# Editing a minibinder against an ABM domain-containing protein

The target was an ABM domain-containing protein from the Terrabacteria group.

Target sequence: MSVVKINAIHVPEGKGPELEQASRPVPTRWTPGFEGFQLLRPVKGDDRYFVVTTWATEEDYRNWRDGKAGEHHGGDRRPVATGADLLEFETVEF

Starting minibinder: SPEARSRRLRRRYLRELRRIYRRFLESGGSAEDFARVFREMRRIWRSSRARGVLRPEAAEVAYAMLSIVVAIYPEEERFEAVLIFITYVLQ

In silico complex, binder last:
Amino acid sequence: MSVVKINAIHVPEGKGPELEQASRPVPTRWTPGFEGFQLLRPVKGDDRYFVVTTWATEEDYRNWRDGKAGEHHGGDRRPVATGADLLEFETVEF
Amino acid sequence: SPEARSRRLRRRYLRELRRIYRRFLESGGSAEDFARVFREMRRIWRSSRARGVLRPEAAEVAYAMLSIVVAIYPEEERFEAVLIFITYVLQ
Repeated sequence: MSVVKINAIHVPEGKGPELEQASRPVPTRWTPGFEGFQLLRPVKGDDRYFVVTTWATEEDYRNWRDGKAGEHHGGDRRPVATGADLLEFETVEF
Repeated sequence: SPEARSRRLRRRYLRELRRIYRRFLESGGSAEDFARVFREMRRIWRSSRARGVLRPEAAEVAYAMLSIVVAIYPEEERFEAVLIFITYVLQ
């Protein structure tokens, strides 16, 4: 069972192509448990880009988050209400 | 007006971001130098949320931060750097 993390972000009008260029995946990435990346451009229903990452386990995501991203948080680990939303899912296996 | 206040805050934050970028360019580019950039961006982001910066201005501030991330990382590192930025700074 994989976990999916979606960061929904607002992109200024006309800046979508720049985000898309900046988000181009590097072919040889080796992060433990990382399974995939998608950048979803809004079409209807919502005006945000969705940055989608898939991880083998919640722990793999947290190890990456707390290892690389977390080394910059300065000791404050409490979530803060922001303009960016994190949506979290598990994949359903059939 | 809330709109005028939001635009003033945006201008202030963009100035701070330019100073952060300039300081990084003057540094040795160590791991601590990168970490400092992300910590300062997160501080600005949290301040903008707490002070009620409106959505259009907040988007401009976030985009300016993304532009800095793109500029300071070589191409082979940008993808992960962008993910870290979104996860660490914008959340």

All structures and binding outcomes described here were predicted by computation, and none came from an assay.

## Trial 1: F38->L + E80->W

Together, F38->L + E80->W were expected to make little difference to binding. In the binder's second helix, F38 had rested against target H72, which leucine only grazed. In the fourth helix, E80 had formed a hydrogen bond to target W64 and a salt bridge to K68. Tryptophan gave these up and lay against target P27, T31, F34 and W64, so new nonpolar contact may have offset the losses. The starting design remained the template.

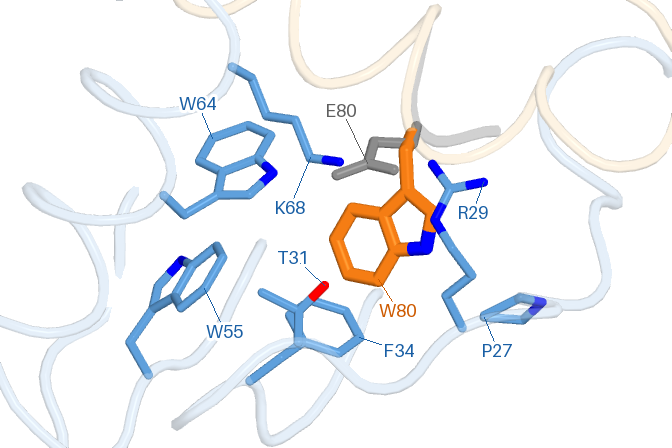
E80->W near target P27, T31, F34, W64 and K68, with the old side chain in gray, the new one in orange and target residues in blue. Here and below, any dashes link polar atoms that lie close in one sampled model; some don't hold up in repeat predictions, and the text doesn't count them.

## Trial 2: F79->L

Predicted binding was essentially unchanged by F79->L. From the binder's fourth helix, the phenylalanine had touched target S23, R24, P25 and F37. Leucine kept these neighbors except R24 and also reached W30, suggesting that this spot did not require an aromatic ring. The edit was not kept.

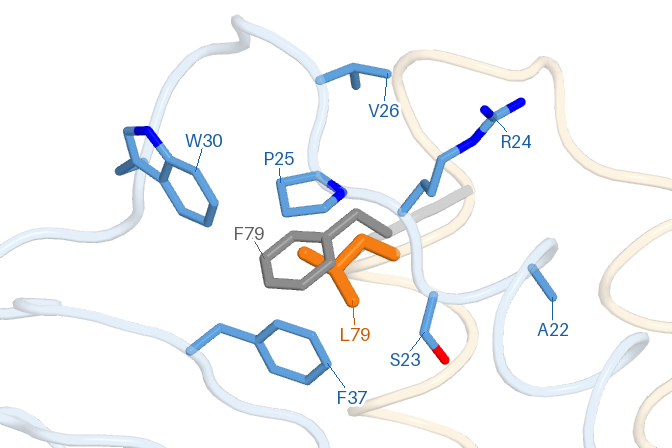
F79->L beside target S23, R24, P25, W30 and F37.

## Trial 3: E80->Y

E80->Y was expected to hurt, and the complex could no longer be modelled with confidence. Tyrosine removed the charge that had paired with target K68. Size alone was an unlikely cause, since the larger tryptophan had been tolerated alongside F38->L. Perhaps tyrosine failed to find compensating contacts.

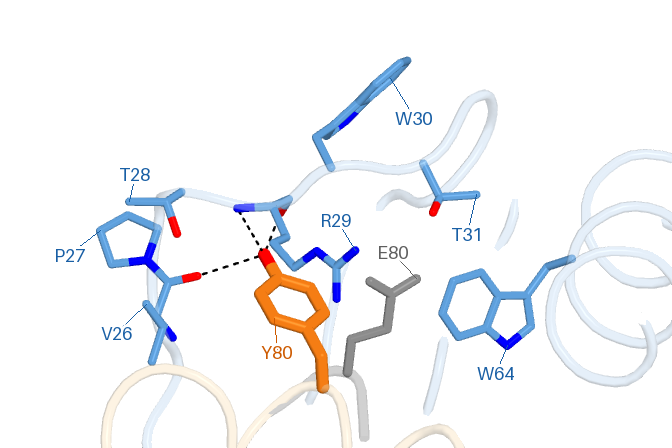
E80->Y with target P27, R29, W30, T31 and W64.

## Trial 4: R46->V + I86->K

The pair R46->V + I86->K was expected to hurt, leaving the binder without a reliable placement. R46, in its second helix, had touched target V80, while I86, in its fourth, had sat against N7 and V51 of the target's sheet. Burying a lysine's charge there could be costly, but the effect could not be separated from the loss of the arginine.

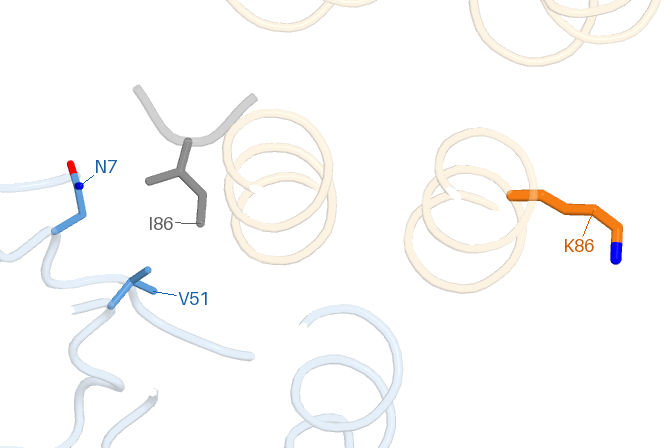
I86->K near target N7 and V51, with the variant laid onto the earlier design's pose.

## Trial 5: R39->Q + I84->L

With R39->Q + I84->L, the design was expected to bind about as well as the template. In the binder's second helix, R39 had only brushed target G74, whereas glutamine touched H72 and H73 and hydrogen-bonded to the H72 backbone. In the fourth helix, leucine kept the contacts of I84 with target W64 and K68 but lost A69 and H72. Gain and loss may have cancelled, and neither edit was retained.

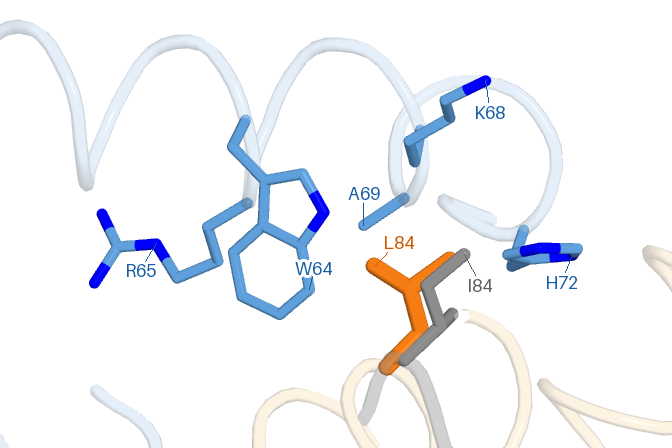
I84->L alongside target W64, K68, A69 and H72.

## Trial 6: L83->F

Binding was expected to suffer from L83->F, which yielded no trustworthy model of the complex. The binder's L83 had nestled among target F37, T53 and W64, in the middle of the fourth helix's contact surface. A rigid phenyl ring was plausibly too bulky for a space that leucine already filled.

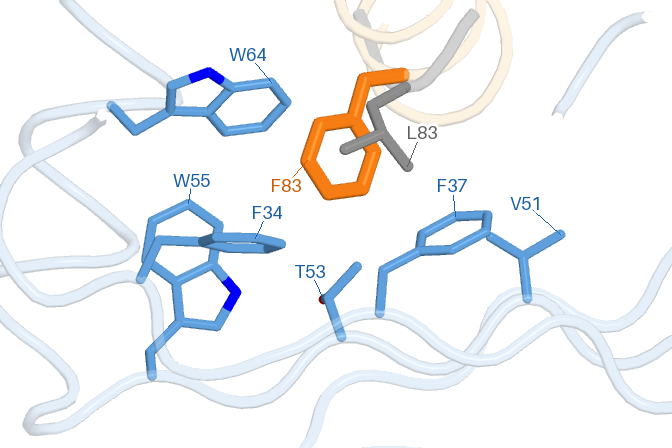
L83->F among target F37, V51, T53 and W64.

## Trial 7: E80->L

E80->L was expected to hurt, and the binder's position on the target became uncertain. Leucine could supply neither the hydrogen bond to target W64 nor the salt bridge to K68. Taken with the tyrosine result, this suggested that losing glutamate carried a cost that only tryptophan's broad contacts, in its paired edit, had repaid.

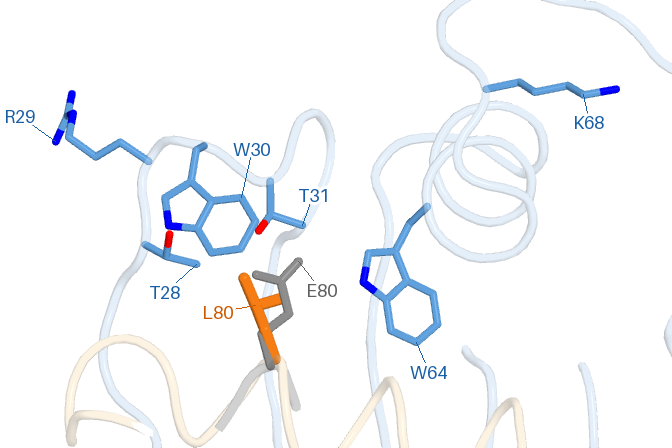
E80->L near target R29, T31, W64 and K68.

## Trial 8: F79->Y

The hydroxyl added by F79->Y was expected to hurt binding, and no dependable pose emerged. The binder's phenylalanine had fitted between target F37 and the stretch from S23 to P25. Since the smaller leucine had been tolerated, extending the tip of the ring may have crowded the site or buried a polar group without a partner.

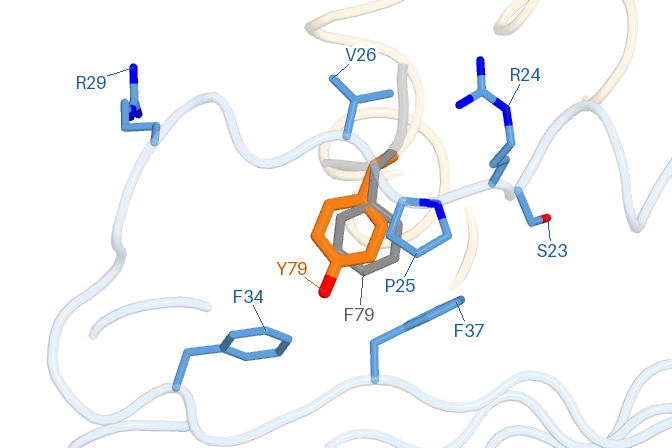
F79->Y with target S23, R24, P25, F34 and F37.

## Trial 9: A35->E

A35->E was expected neither to help nor to hurt. Alanine, in the binder's second helix, had touched target H72, and glutamate extended that contact to E71 without forming a hydrogen bond or salt bridge. Tolerance of an acid beside another acid suggested a fairly exposed position. The starting design was still the template.

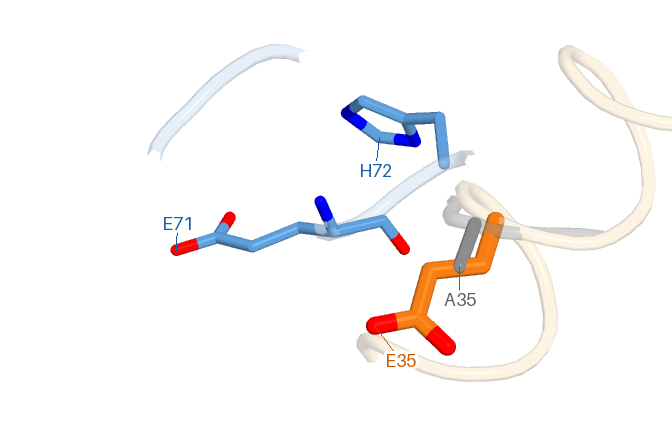
A35->E next to target E71 and H72.

## Trial 10: T87->N

T87->N was expected to help. Near the end of the binder's fourth helix, threonine had simply leaned on target W64. Asparagine kept that contact, added Y61 and R65, and hydrogen-bonded to N7 and Y61. Its amide, able to both donate and accept, probably suited these polar groups where the target's sheet met a helix. Elsewhere, binder F38 gained contact with target A69, while binder L66 lost target L19. This design became the template.

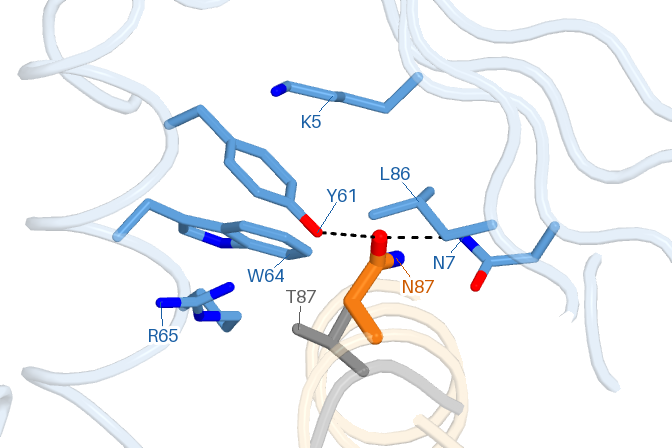
T87->N among target N7, Y61, W64 and R65.

## Trial 11: P56->E

P56->E was expected to help greatly. The proline, early in the binder's third helix, had made no lasting contact with the target, whereas glutamate lay against target H10 and hydrogen-bonded to it. Binder R39 also gained a hydrogen bond to the backbone of target A69, and binder L66 recovered target L19, although F38 lost its contact with A69.

A carboxylate is a good partner for histidine, but removing proline may also have let the helix settle differently, so the new bond need not explain the whole gain. The edit joined N87 in the template.

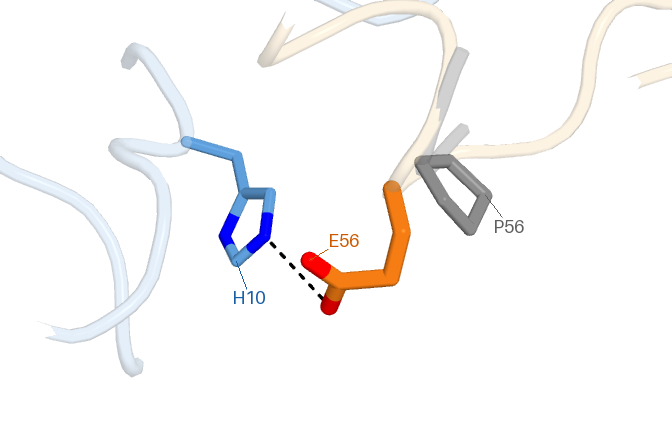
P56->E beside target H10.

## Trial 12: Y63->F + F79->Q

In combination, Y63->F + F79->Q were expected to help. Y63, in the binder's third helix, had touched target P12, K15 and E18, hydrogen-bonding to E18 and the K15 backbone. Phenylalanine lost those bonds but added contact with target V11 and L19, a nonpolar patch suited to a plain ring. Binder S67 now supplied a hydrogen bond to target E18.

At binder position 79, glutamine gave up target V26 and F37, stayed against S23, R24 and P25, and hydrogen-bonded to the S23 backbone. This trial alone could not divide the credit, and both edits were carried forward.

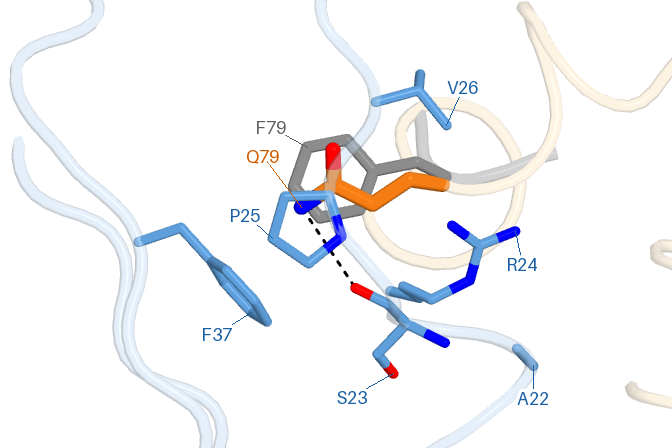
F79->Q near target S23, R24, P25, V26 and F37.

## Trial 13: L54->F

No real change in binding was expected from L54->F. Neither side chain at this binder loop position made sustained contact with the target. Binder R46 picked up target R78, while binder E56 lost its hold on target H10 with no evident penalty, a reason for caution about that bond's importance. The template kept leucine.

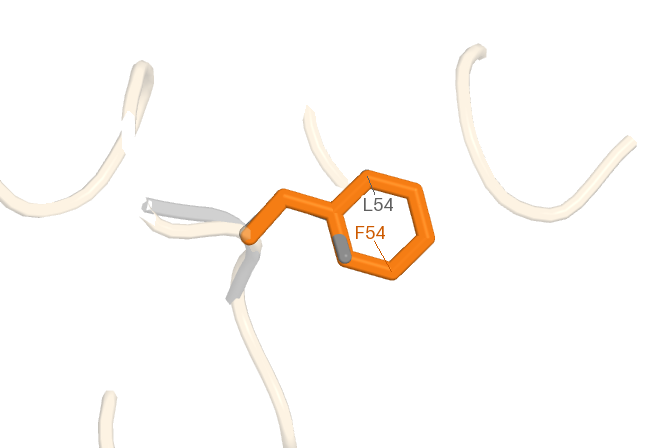
L54->F, with no target residue close enough to be drawn.

## Trial 14: A35->I + I86->T

A35->I + I86->T were expected to hurt badly. Isoleucine at binder position 35 kept alanine's contact with target A69 and added G70. At position 86, threonine still touched target N7 and I9 but no longer reached V51. The hydrogen bonds from binder R39 to the target A69 backbone and from binder E56 to target H10 also disappeared, although binder E80 regained its salt bridge to K68.

A shorter, more polar residue probably covered the target's sheet less well, but the branched isoleucine at 35 could also have shifted the binder.

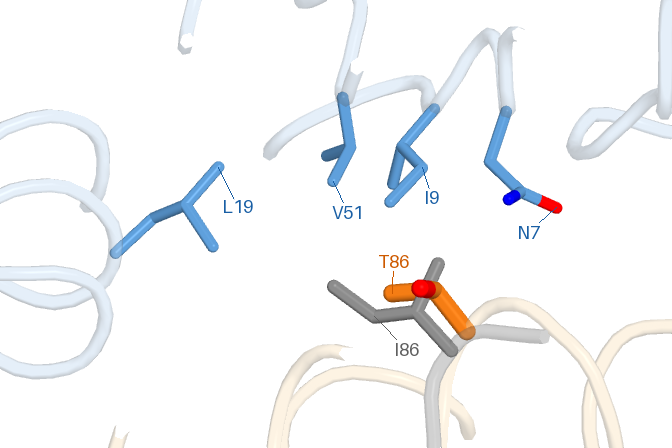
I86->T facing target N7, I9 and V51.

## Trial 15: I86->Q

On its own, I86->Q was expected to hurt. Glutamine still reached target I9 and V51 but lost N7, and binder A35 and R39 let go of target A69. An amide was presumably a poor match for these aliphatic side chains on the sheet. That reading also fitted the lysine and threonine variants, though only this trial isolated the position.

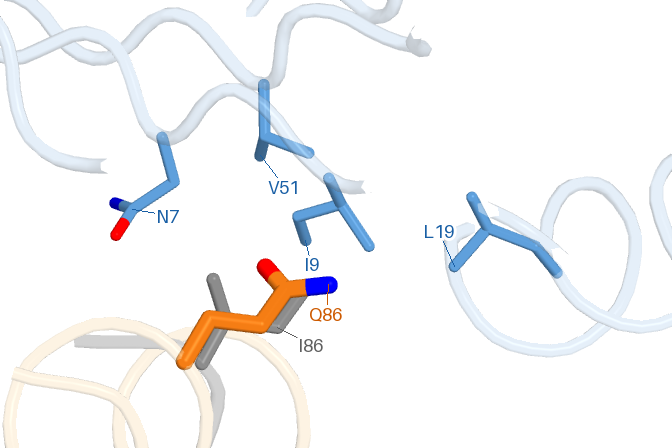
I86->Q against target N7, I9 and V51.

## Trial 16: A35->G

A35->G was expected to leave binding much as it was. Without alanine's methyl group, which had met target A69, the binder only skimmed K68 and A69 at this point. As with glutamate earlier, the result suggested that the methyl contact contributed little. Alanine stayed in the template.

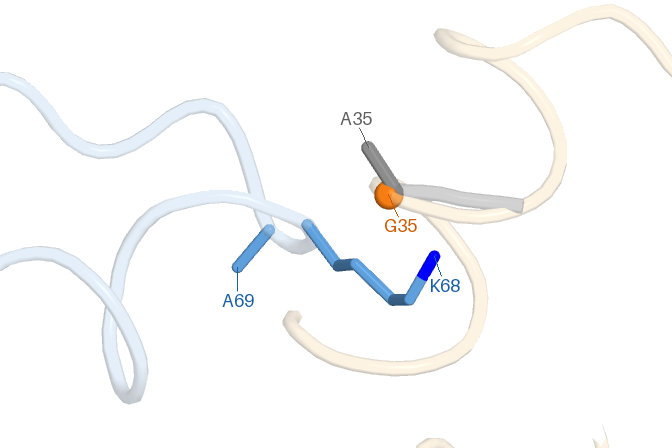
A35->G near target K68 and A69.

## Trial 17: Q79->F

The reversion Q79->F was expected to be about neutral. Phenylalanine lost the binder's hydrogen bond to the backbone of target S23 but recovered contact with F37, apparently an even trade. This implied that Y63->F had supplied most of the gain in trial 12. The template kept glutamine.

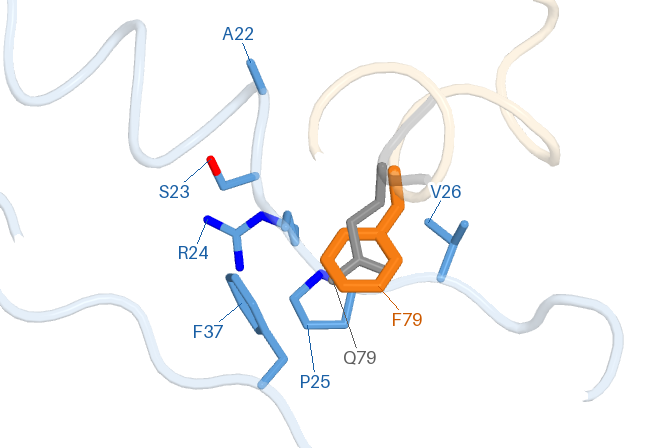
Q79->F with target S23, R24, P25 and F37.

## The resulting design

The best design came from trial 12 and carried P56->E + Y63->F + F79->Q + T87->N. It was expected to bind far better than the starting design, and its interface was modelled with confidence.

Final minibinder: SPEARSRRLRRRYLRELRRIYRRFLESGGSAEDFARVFREMRRIWRSSRARGVLREEAAEVAFAMLSIVVAIYPEEERQEAVLIFINYVLQ

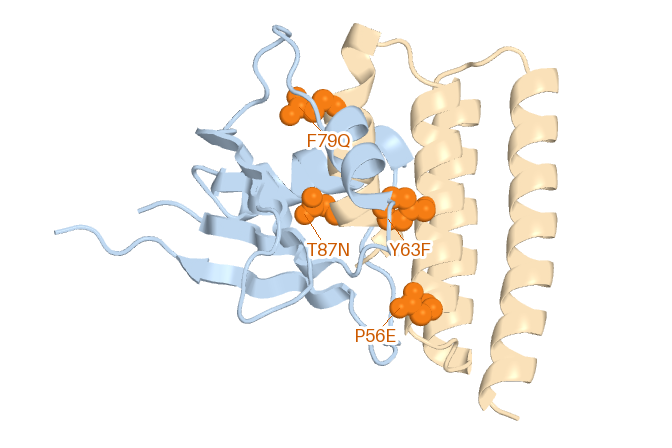
The whole final complex, with the target in pale blue, the binder in pale orange and the side chains that differ from the start as orange spheres.

## What this target wants from a binder

The predictions favored an interface carried mainly by the binder's fourth and third helices. On the fourth, they favored aliphatic side chains at the center: L83 against target F37 and W64, and I86 against target N7, I9 and V51. Polar residues flanked these, with N87 hydrogen-bonding to target N7 and Y61, and E80 to target T31 and W64.

On the third helix, they favored glutamate over proline at 56, beside target H10, and probably phenylalanine at 63, against target V11, P12 and L19, with binder S67 bonding to target E18. Binder position 79 accepted phenylalanine, leucine or glutamine, and position 35 accepted alanine, glycine or glutamate.

The predictions argued against phenylalanine at binder position 83, tyrosine at 79, tyrosine or leucine at 80, and polar or charged replacements at 86, where glutamine gave the clearest evidence.